Target, a bacterial protein containing a mycothiol-dependent maleylpyruvate isomerase metal-binding domain: MLDMFLKLDAKTRIPWFGPPMSAVSFATARLMETWAHGQDVVDALDVDRPGTERLRHVAHIGVLARPFSYQVHNKTVPDAAIRVELVSPAGAFWSWGDDETPNRVYGDALDFCLVVTQRRHLADTDLRIEGAAAEEWMTIAQTFAGPAGSGRQPGQFPKKR

Starting binder, a 76-residue minibinder: SKYYTDQFKIDGRWYFLMVRMENFSPETKRLAKRLMELLEEGPEENRDEVMEVMEELVESVEENGDDEDDVLILIN

Folding the sequences together gives this model.
Amino acid sequence: MLDMFLKLDAKTRIPWFGPPMSAVSFATARLMETWAHGQDVVDALDVDRPGTERLRHVAHIGVLARPFSYQVHNKTVPDAAIRVELVSPAGAFWSWGDDETPNRVYGDALDFCLVVTQRRHLADTDLRIEGAAAEEWMTIAQTFAGPAGSGRQPGQFPKKR
Amino acid sequence: SKYYTDQFKIDGRWYFLMVRMENFSPETKRLAKRLMELLEEGPEENRDEVMEVMEELVESVEENGDDEDDVLILIN
């Protein structure tokens, strides 16, 4: 209990010093890259890093990068709409996409950001996925430029309960 | 809606650019068109101006109230 409070207190006492972030600016792209590489460090140290409300920016880029994810795999992005519904670390509800679609992704924002940055295999998260288009997207999602990433293996980083 | 995409490399770093120009203000549209011209000529040959125009494009989106979702830049 005290350790959890200290993590929250330390998180809230280290203010973000970067410029104001938009979903698609250079600053947002650098935030996403820095966040993903920071995950590599905490994974190597076997330390937990709690999510923050800044994950909204990472998630937003992940959603906008869907066409790129298909393009990097030499695929045409399907015309199907996908709805994304996430719960933030603070319990807020974040959503993207038309809510009238069978293709849906639900879960914790942290899980979604870890999948779309390829820092977790989908099997190591609690994301719920419905519809073939959402299922395909979640296996190929990529929010960083360059060739298709190698990803993580199932079971490599099992979600702690 | 129609959009332009390109993936390119400058100084060993990958970039992906996606823009949707339909609703851009005139200055933002001018910058996006200039950027596309520079990329078609060669991102490595034009590296300094490509980086400058990308920064100006993002600033113009913000300053002119264009939709920030109409510009996506990914890096690696």

The site on the target included helical residues Ser25, Phe26, Ala29 and Glu33, a largely hydrophobic helical stretch from His60 to Val72, and loops around Pro19 and Ala145. The binder met it mainly with three strands and its second helix. Every structure and every gain, loss or tie below was a computational estimate, not a measurement. Each variant was compared with the template, the best design up to that point.

## Variant 1

In Thr5Ile + Gln7Asn, both replacements lay on the binder's first strand. Thr5 had hydrogen-bonded to target Gln71, while Gln7 had touched target Phe68 and bonded to the Gly146 backbone. Carrying both, the binder formed a predicted interaction that matched the template's. Ile5 traded the hydrogen bond for packing, and the shorter Asn7 kept glutamine's contacts. The starting design remained the template.

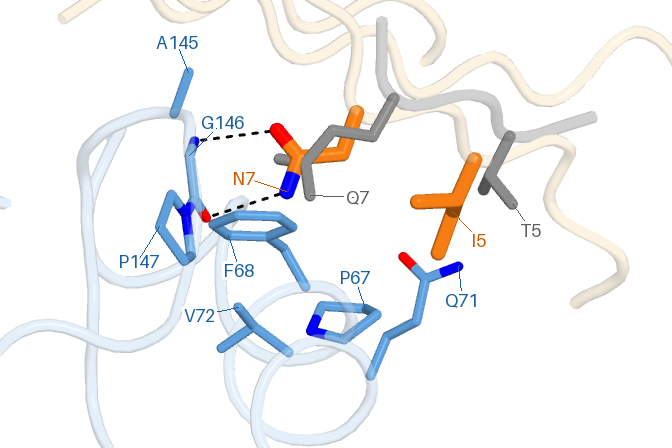
Thr5Ile + Gln7Asn near target Phe68, Gln71 and Gly146, with old side chains gray, new ones orange and target residues blue. Here and below, any dashes link polar atoms that lie close in one sampled model; the text counts only contacts that most of the models share.

## Variant 2

Ile75Tyr changed a third-strand residue that had rested on target Ala29 and made a backbone hydrogen bond with Ala145. The variant was predicted to bind about as tightly as the template and was not kept. Tyrosine preserved both contacts and reached target Arg30 and Glu33, apparently finding room but little benefit.

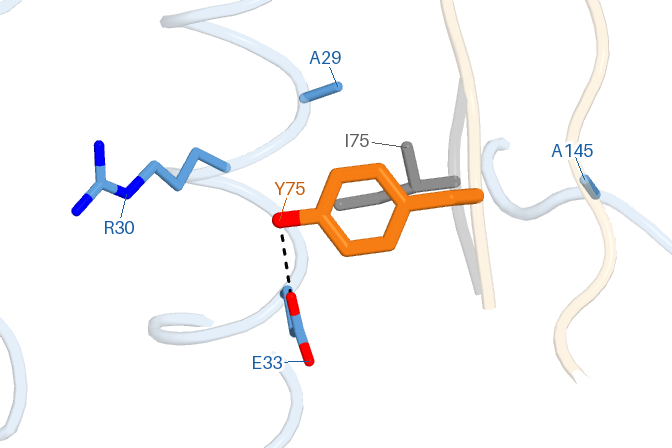
Ile75Tyr with target Ala29, Arg30, Glu33 and Ala145.

## Variant 3

Logged Gln7Asn + Trp14Tyr + Val58Thr + Leu72Met. Besides Gln7's contacts, this involved Trp14 on the target's Ala145–Pro147 loop, Val58 on target Ser25, and Leu72 on target Leu64 and Ala65. Predicted affinity worsened, so the template stood. Asn7 lost the Gly146 hydrogen bond, while the other three kept their partners. No single replacement could be blamed.

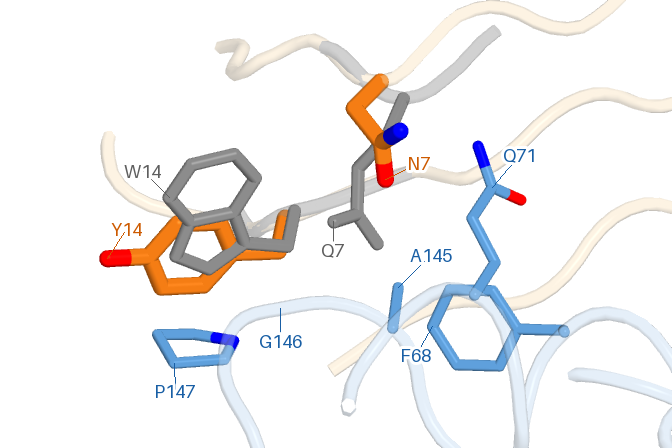
Trp14Tyr and Gln7Asn with target Phe68, Gln71 and Ala145–Pro147.

## Variant 4

Asp48Glu lengthened a second-helix residue with no lasting target contact. The modelled interaction matched the template's, and the replacement was dropped. Glu48 also stayed clear of the target, and a new salt bridge between binder Glu68 and target Arg13 brought no evident gain.

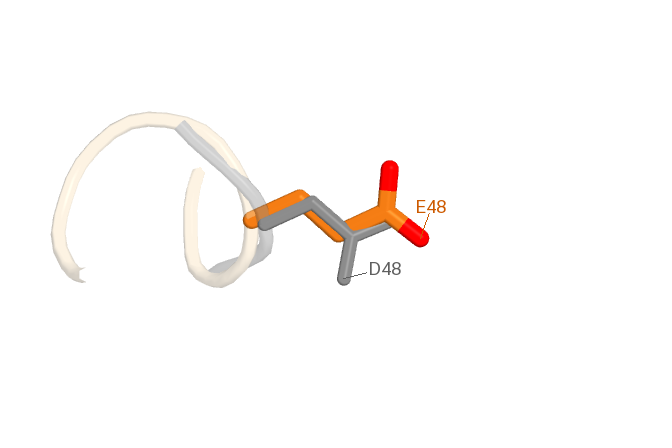
Asp48Glu, with no target residue close enough to draw.

## Variant 5

Arg47Lys altered the neighbouring binder residue, also off the interface. The variant was expected to bind much like the template, which stayed. Lysine kept the positive charge and likewise made no steady contact.

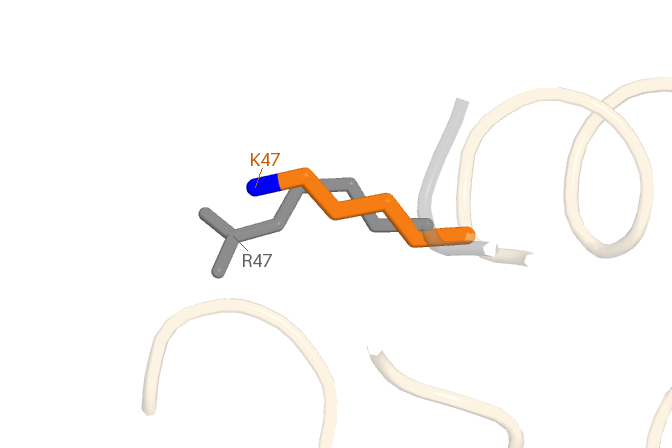
Arg47Lys, with no target residue near enough to show.

## Variant 6

Logged Leu72Val, at the third-strand position against target Leu64 and Ala65. Computed affinity was maintained, and the template was unchanged. Valine held only Leu64, but binder Leu74 picked up target Ile61 and Ala65, perhaps compensating for the smaller side chain.

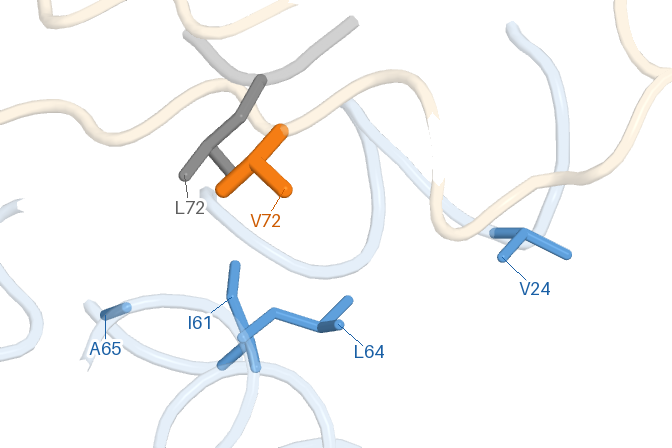
Leu72Val with target Ile61, Leu64 and Ala65.

## Variant 7

Glu55Ile + Glu68His + Val71Trp + Leu72Arg came together. Binder Glu55 had touched target Phe26, Glu68 and Val71 had grazed the region around target Val24, and Leu72 had sat on Leu64 and Ala65. The predicted interaction was far weaker, and the variant was discarded. No reliable binding arrangement emerged. Arginine's charge on a hydrophobic patch was a plausible cause, though not an isolated one.

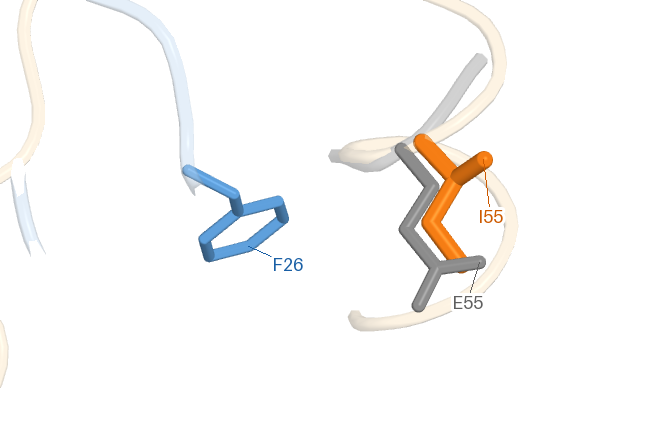
Glu55Ile near target Phe26, with the variant laid onto the earlier design's pose.

## Variant 8

Gln7Asn + Arg47Lys paired the binder position beside target Phe68 and Gly146 with one away from the interface. Predicted binding was about the same, and neither was adopted. Asn7 retained the packing and backbone hydrogen bond, suggesting that either amide could serve.

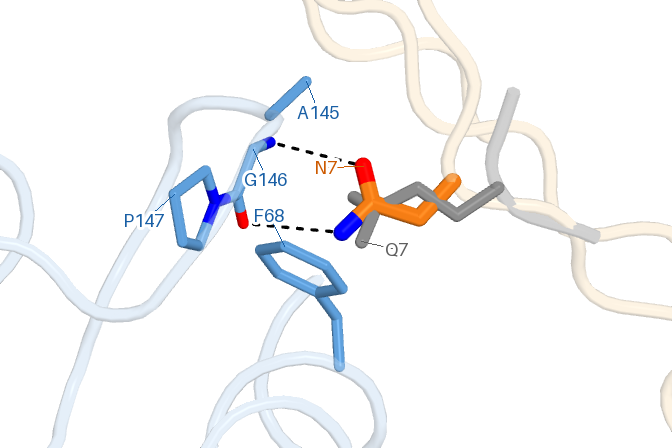
Gln7Asn with target Phe68 and Ala145–Pro147.

## Variant 9

Logged Lys2Pro + Gln7Tyr + Trp14Ser + Val71Leu. Binder Gln7 and Trp14 had both engaged the target's Gly146 loop, Val71 had brushed target Val24, and Lys2 had no steady partner. Predicted affinity fell sharply, and the template stood. The complex could not be modelled with confidence. Losing both the amide and the large ring may have released the loop, but the other replacements could have contributed.

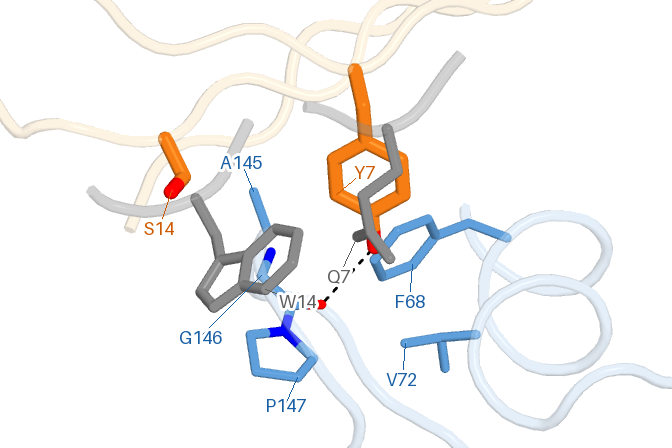
Gln7Tyr and Trp14Ser with target Phe68, Val72 and Ala145–Pro147.

## Variant 10

Leu72Phe put an aromatic ring where leucine had met target Leu64 and Ala65. The computed interaction was weaker than the template's, so leucine stayed. Phenylalanine kept those partners and added target Val24 and Ile61. Wider contact did not help, possibly because the rigid ring fitted the patch poorly.

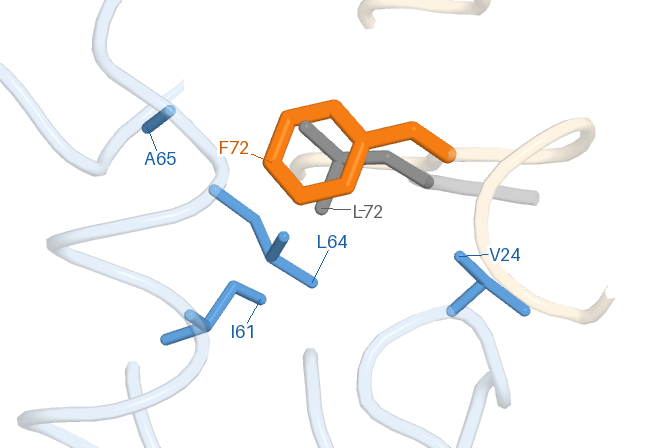
Leu72Phe with target Val24, Ile61, Leu64 and Ala65.

## Variant 11

Phe16Ile + Leu72Ser replaced the binder's second-strand contact with target Phe68 and its third-strand contact with Leu64 and Ala65. The variant was predicted to bind far more loosely and was set aside. Ile16 reached Phe68 and Ala145, but Ser72 scarcely met Leu64. The binder shifted, parting its Trp14 from target Gly146 and Pro147 and its Asp69 from target His60. Lost hydrophobic packing at 72 was a likely, unseparated cause.

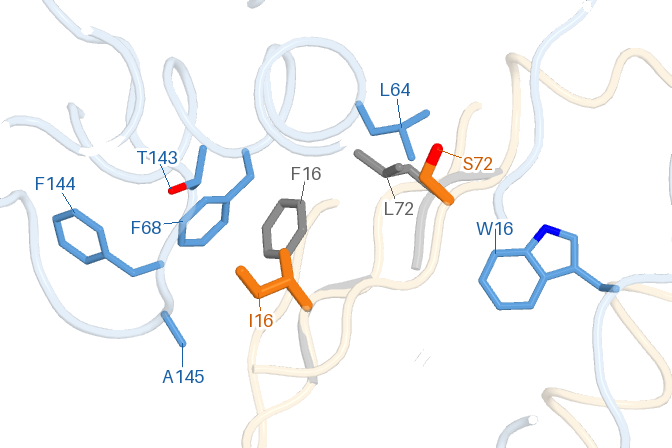
Phe16Ile + Leu72Ser with target Leu64, Phe68 and Ala145, the old binder laid onto the new pose.

## Variant 12

Logged Phe16Leu, where the binder's ring had lain against target Phe68. Predicted affinity improved, and this became the template. Leucine touched both Phe68 and Ala145, while binder Leu74 withdrew from them. A smaller side chain may have eased crowding, although the contacts alone did not explain the gain.

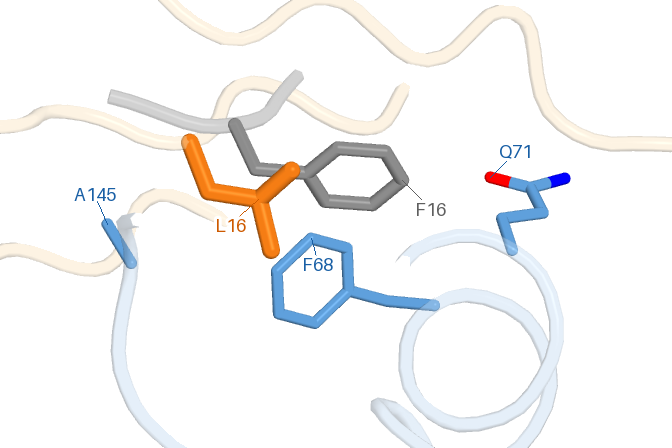
Phe16Leu with target Phe68, Gln71 and Ala145.

## Variant 13

Val61Ile + Leu72Met combined a second-helix position lacking target contact with the leucine on target Leu64 and Ala65. The modelled interaction was weaker than the new template's, and both were dropped. Met72 kept those partners and Ile61 gained none, while binder Tyr3 left target Pro67. Methionine had now appeared in two weaker variants, though never alone.

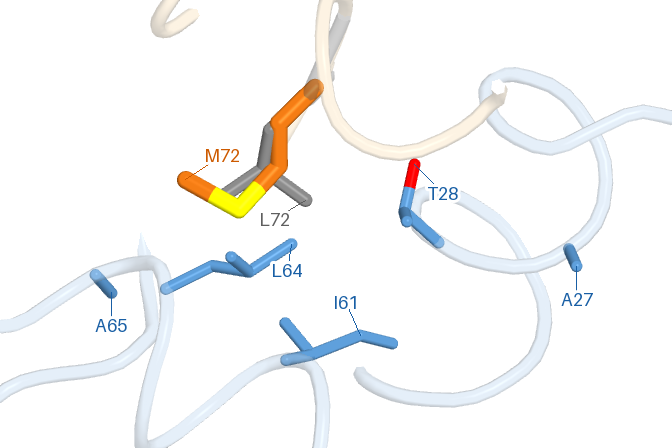
Leu72Met with target Ile61, Leu64 and Ala65.

## Variant 14

Leu72Lys placed a charged side chain at the binder position facing target Leu64 and Ala65. The variant was expected to bind far more loosely and was discarded. No dependable pose was found. This replacement came alone, so it supported the inference that the hydrophobic patch tolerated charge poorly.

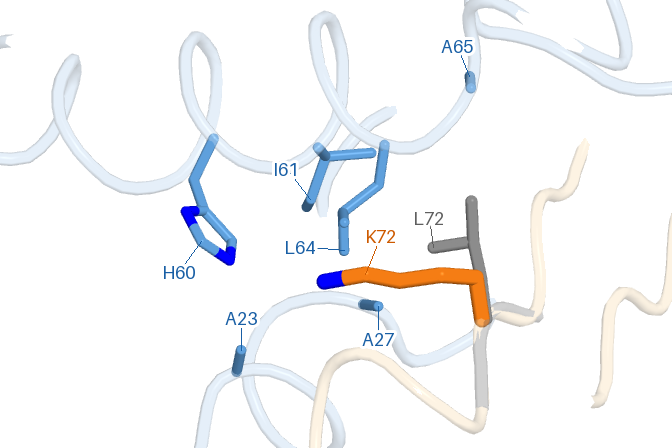
Leu72Lys near target Ile61, Leu64 and Ala65, with the variant laid onto the earlier design's pose.

## Variant 15

Logged Gln7Asn + Glu55Asp. In this template, binder Gln7 still met target Phe68 and Gly146, while Glu55 had no steady contact. Computed affinity improved, and both were carried forward. The pose shifted, and Asp55 formed a salt bridge with target Arg13, hydrogen-bonded to Ser22 and Ser25, and touched Met21. Asn7 repeated glutamine's contacts. The short carboxylate, well suited to serine hydroxyls, seemed the likelier contributor, but was not tested alone.

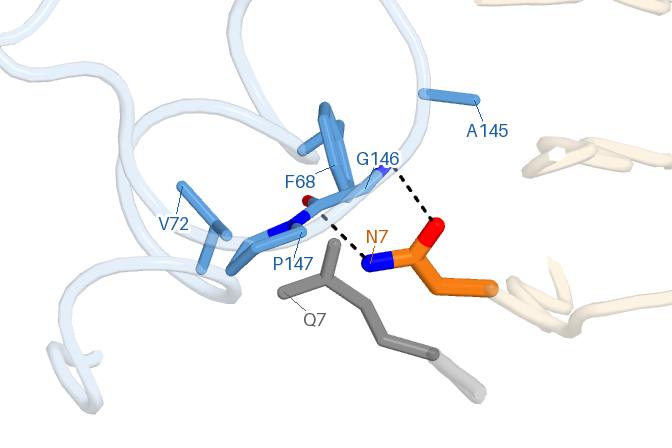
Gln7Asn with target Phe68, Val72 and Ala145–Pro147.

## Variant 16

Thr5Ile + Met18Gln + Asn23Lys + Met51Phe followed. Binder Thr5 had engaged target Gln71, Met18 had touched target Ala65 and Pro67, Met51 had touched target Trp16 and Pro19, and Asn23 had no partner. Carrying all four, the binder formed a stronger predicted interaction and became the template.

The pose moved again. Ile5 spread across target Pro67, Phe68 and Gln71, and Gln18 hydrogen-bonded to the backbone of target Leu64 and Phe68. Phe51 settled on target Pro20 and Met21, while Lys23 stayed free. Both hydrophobic packing and the new amide may have helped, but their shares could not be separated.

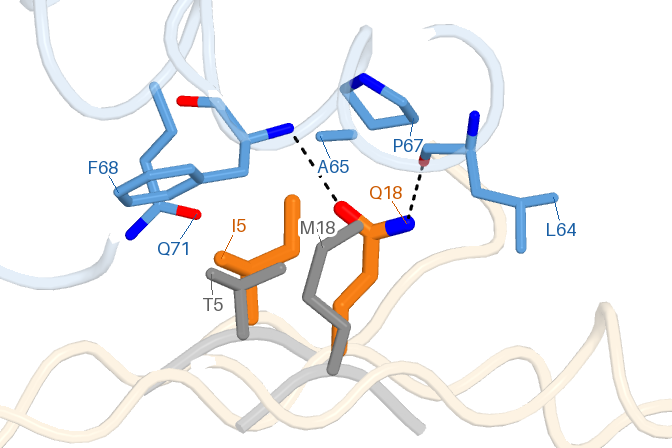
Met18Gln and Thr5Ile with target Leu64, Pro67, Phe68 and Gln71.

## Variant 17

Leu16Ser shrank the binder residue against target Phe68 and Ala145. Predicted binding was about equal to the template's, so leucine was retained. Serine still touched both, and binder Leu74 regained contact with them, perhaps making up for the lost bulk.

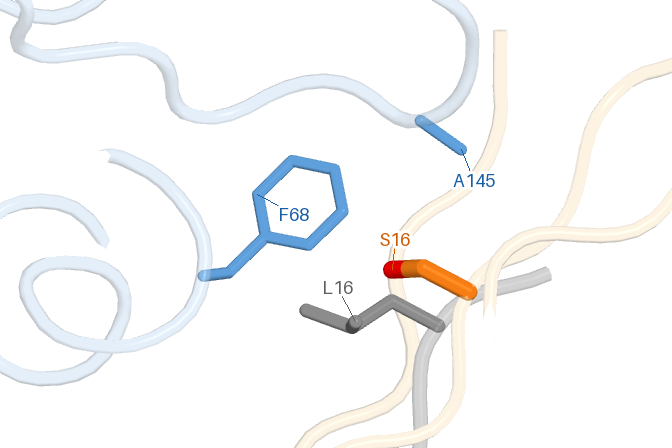
Leu16Ser with target Phe68 and Ala145.

## What the predictions favored

The best design was variant 16: SKYYIDNFKIDGRWYLLQVRMEKFSPETKRLAKRLMELLEEGPEENRDEVFEVMDELVESVEENGDDEDDVLILIN

It carried Thr5Ile + Gln7Asn + Phe16Leu + Met18Gln + Asn23Lys + Met51Phe + Glu55Asp. Its interface was modelled with confidence, and its predicted binding was far better than the starting binder's.

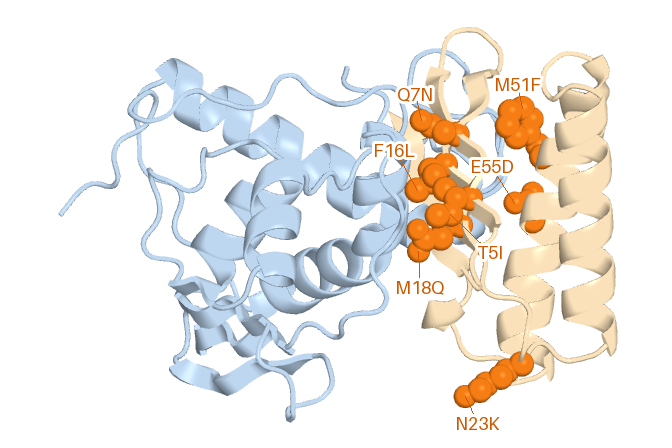
The final complex, target pale blue and binder pale orange, with side chains that differ from the start as orange spheres.

On the target's Leu64–Ala65 patch, the predictions favored a compact aliphatic residue, leucine or valine, at binder position 72. Against target Phe68, they preferred leucine to phenylalanine at 16 and later tolerated serine. The target's Ala145–Pro147 loop was held by binder Trp14, Asn76 and an amide at 7. Binder Leu74 and Ile75 added packing, while Arg13 and Asp69 paired with target Glu33 and His60.

Favored only in combinations were binder Asp55 at target Ser22 and Ser25, Ile5 and Gln18 along the Phe68 helix, and Phe51 on Pro20 and Met21. Conservative replacements off the interface, at 47 and 48, offered no predicted gain. The predictions argued against lysine or phenylalanine at 72 and, less directly, against arginine, serine or methionine there, or giving up the amide at 7 and the ring at 14 together.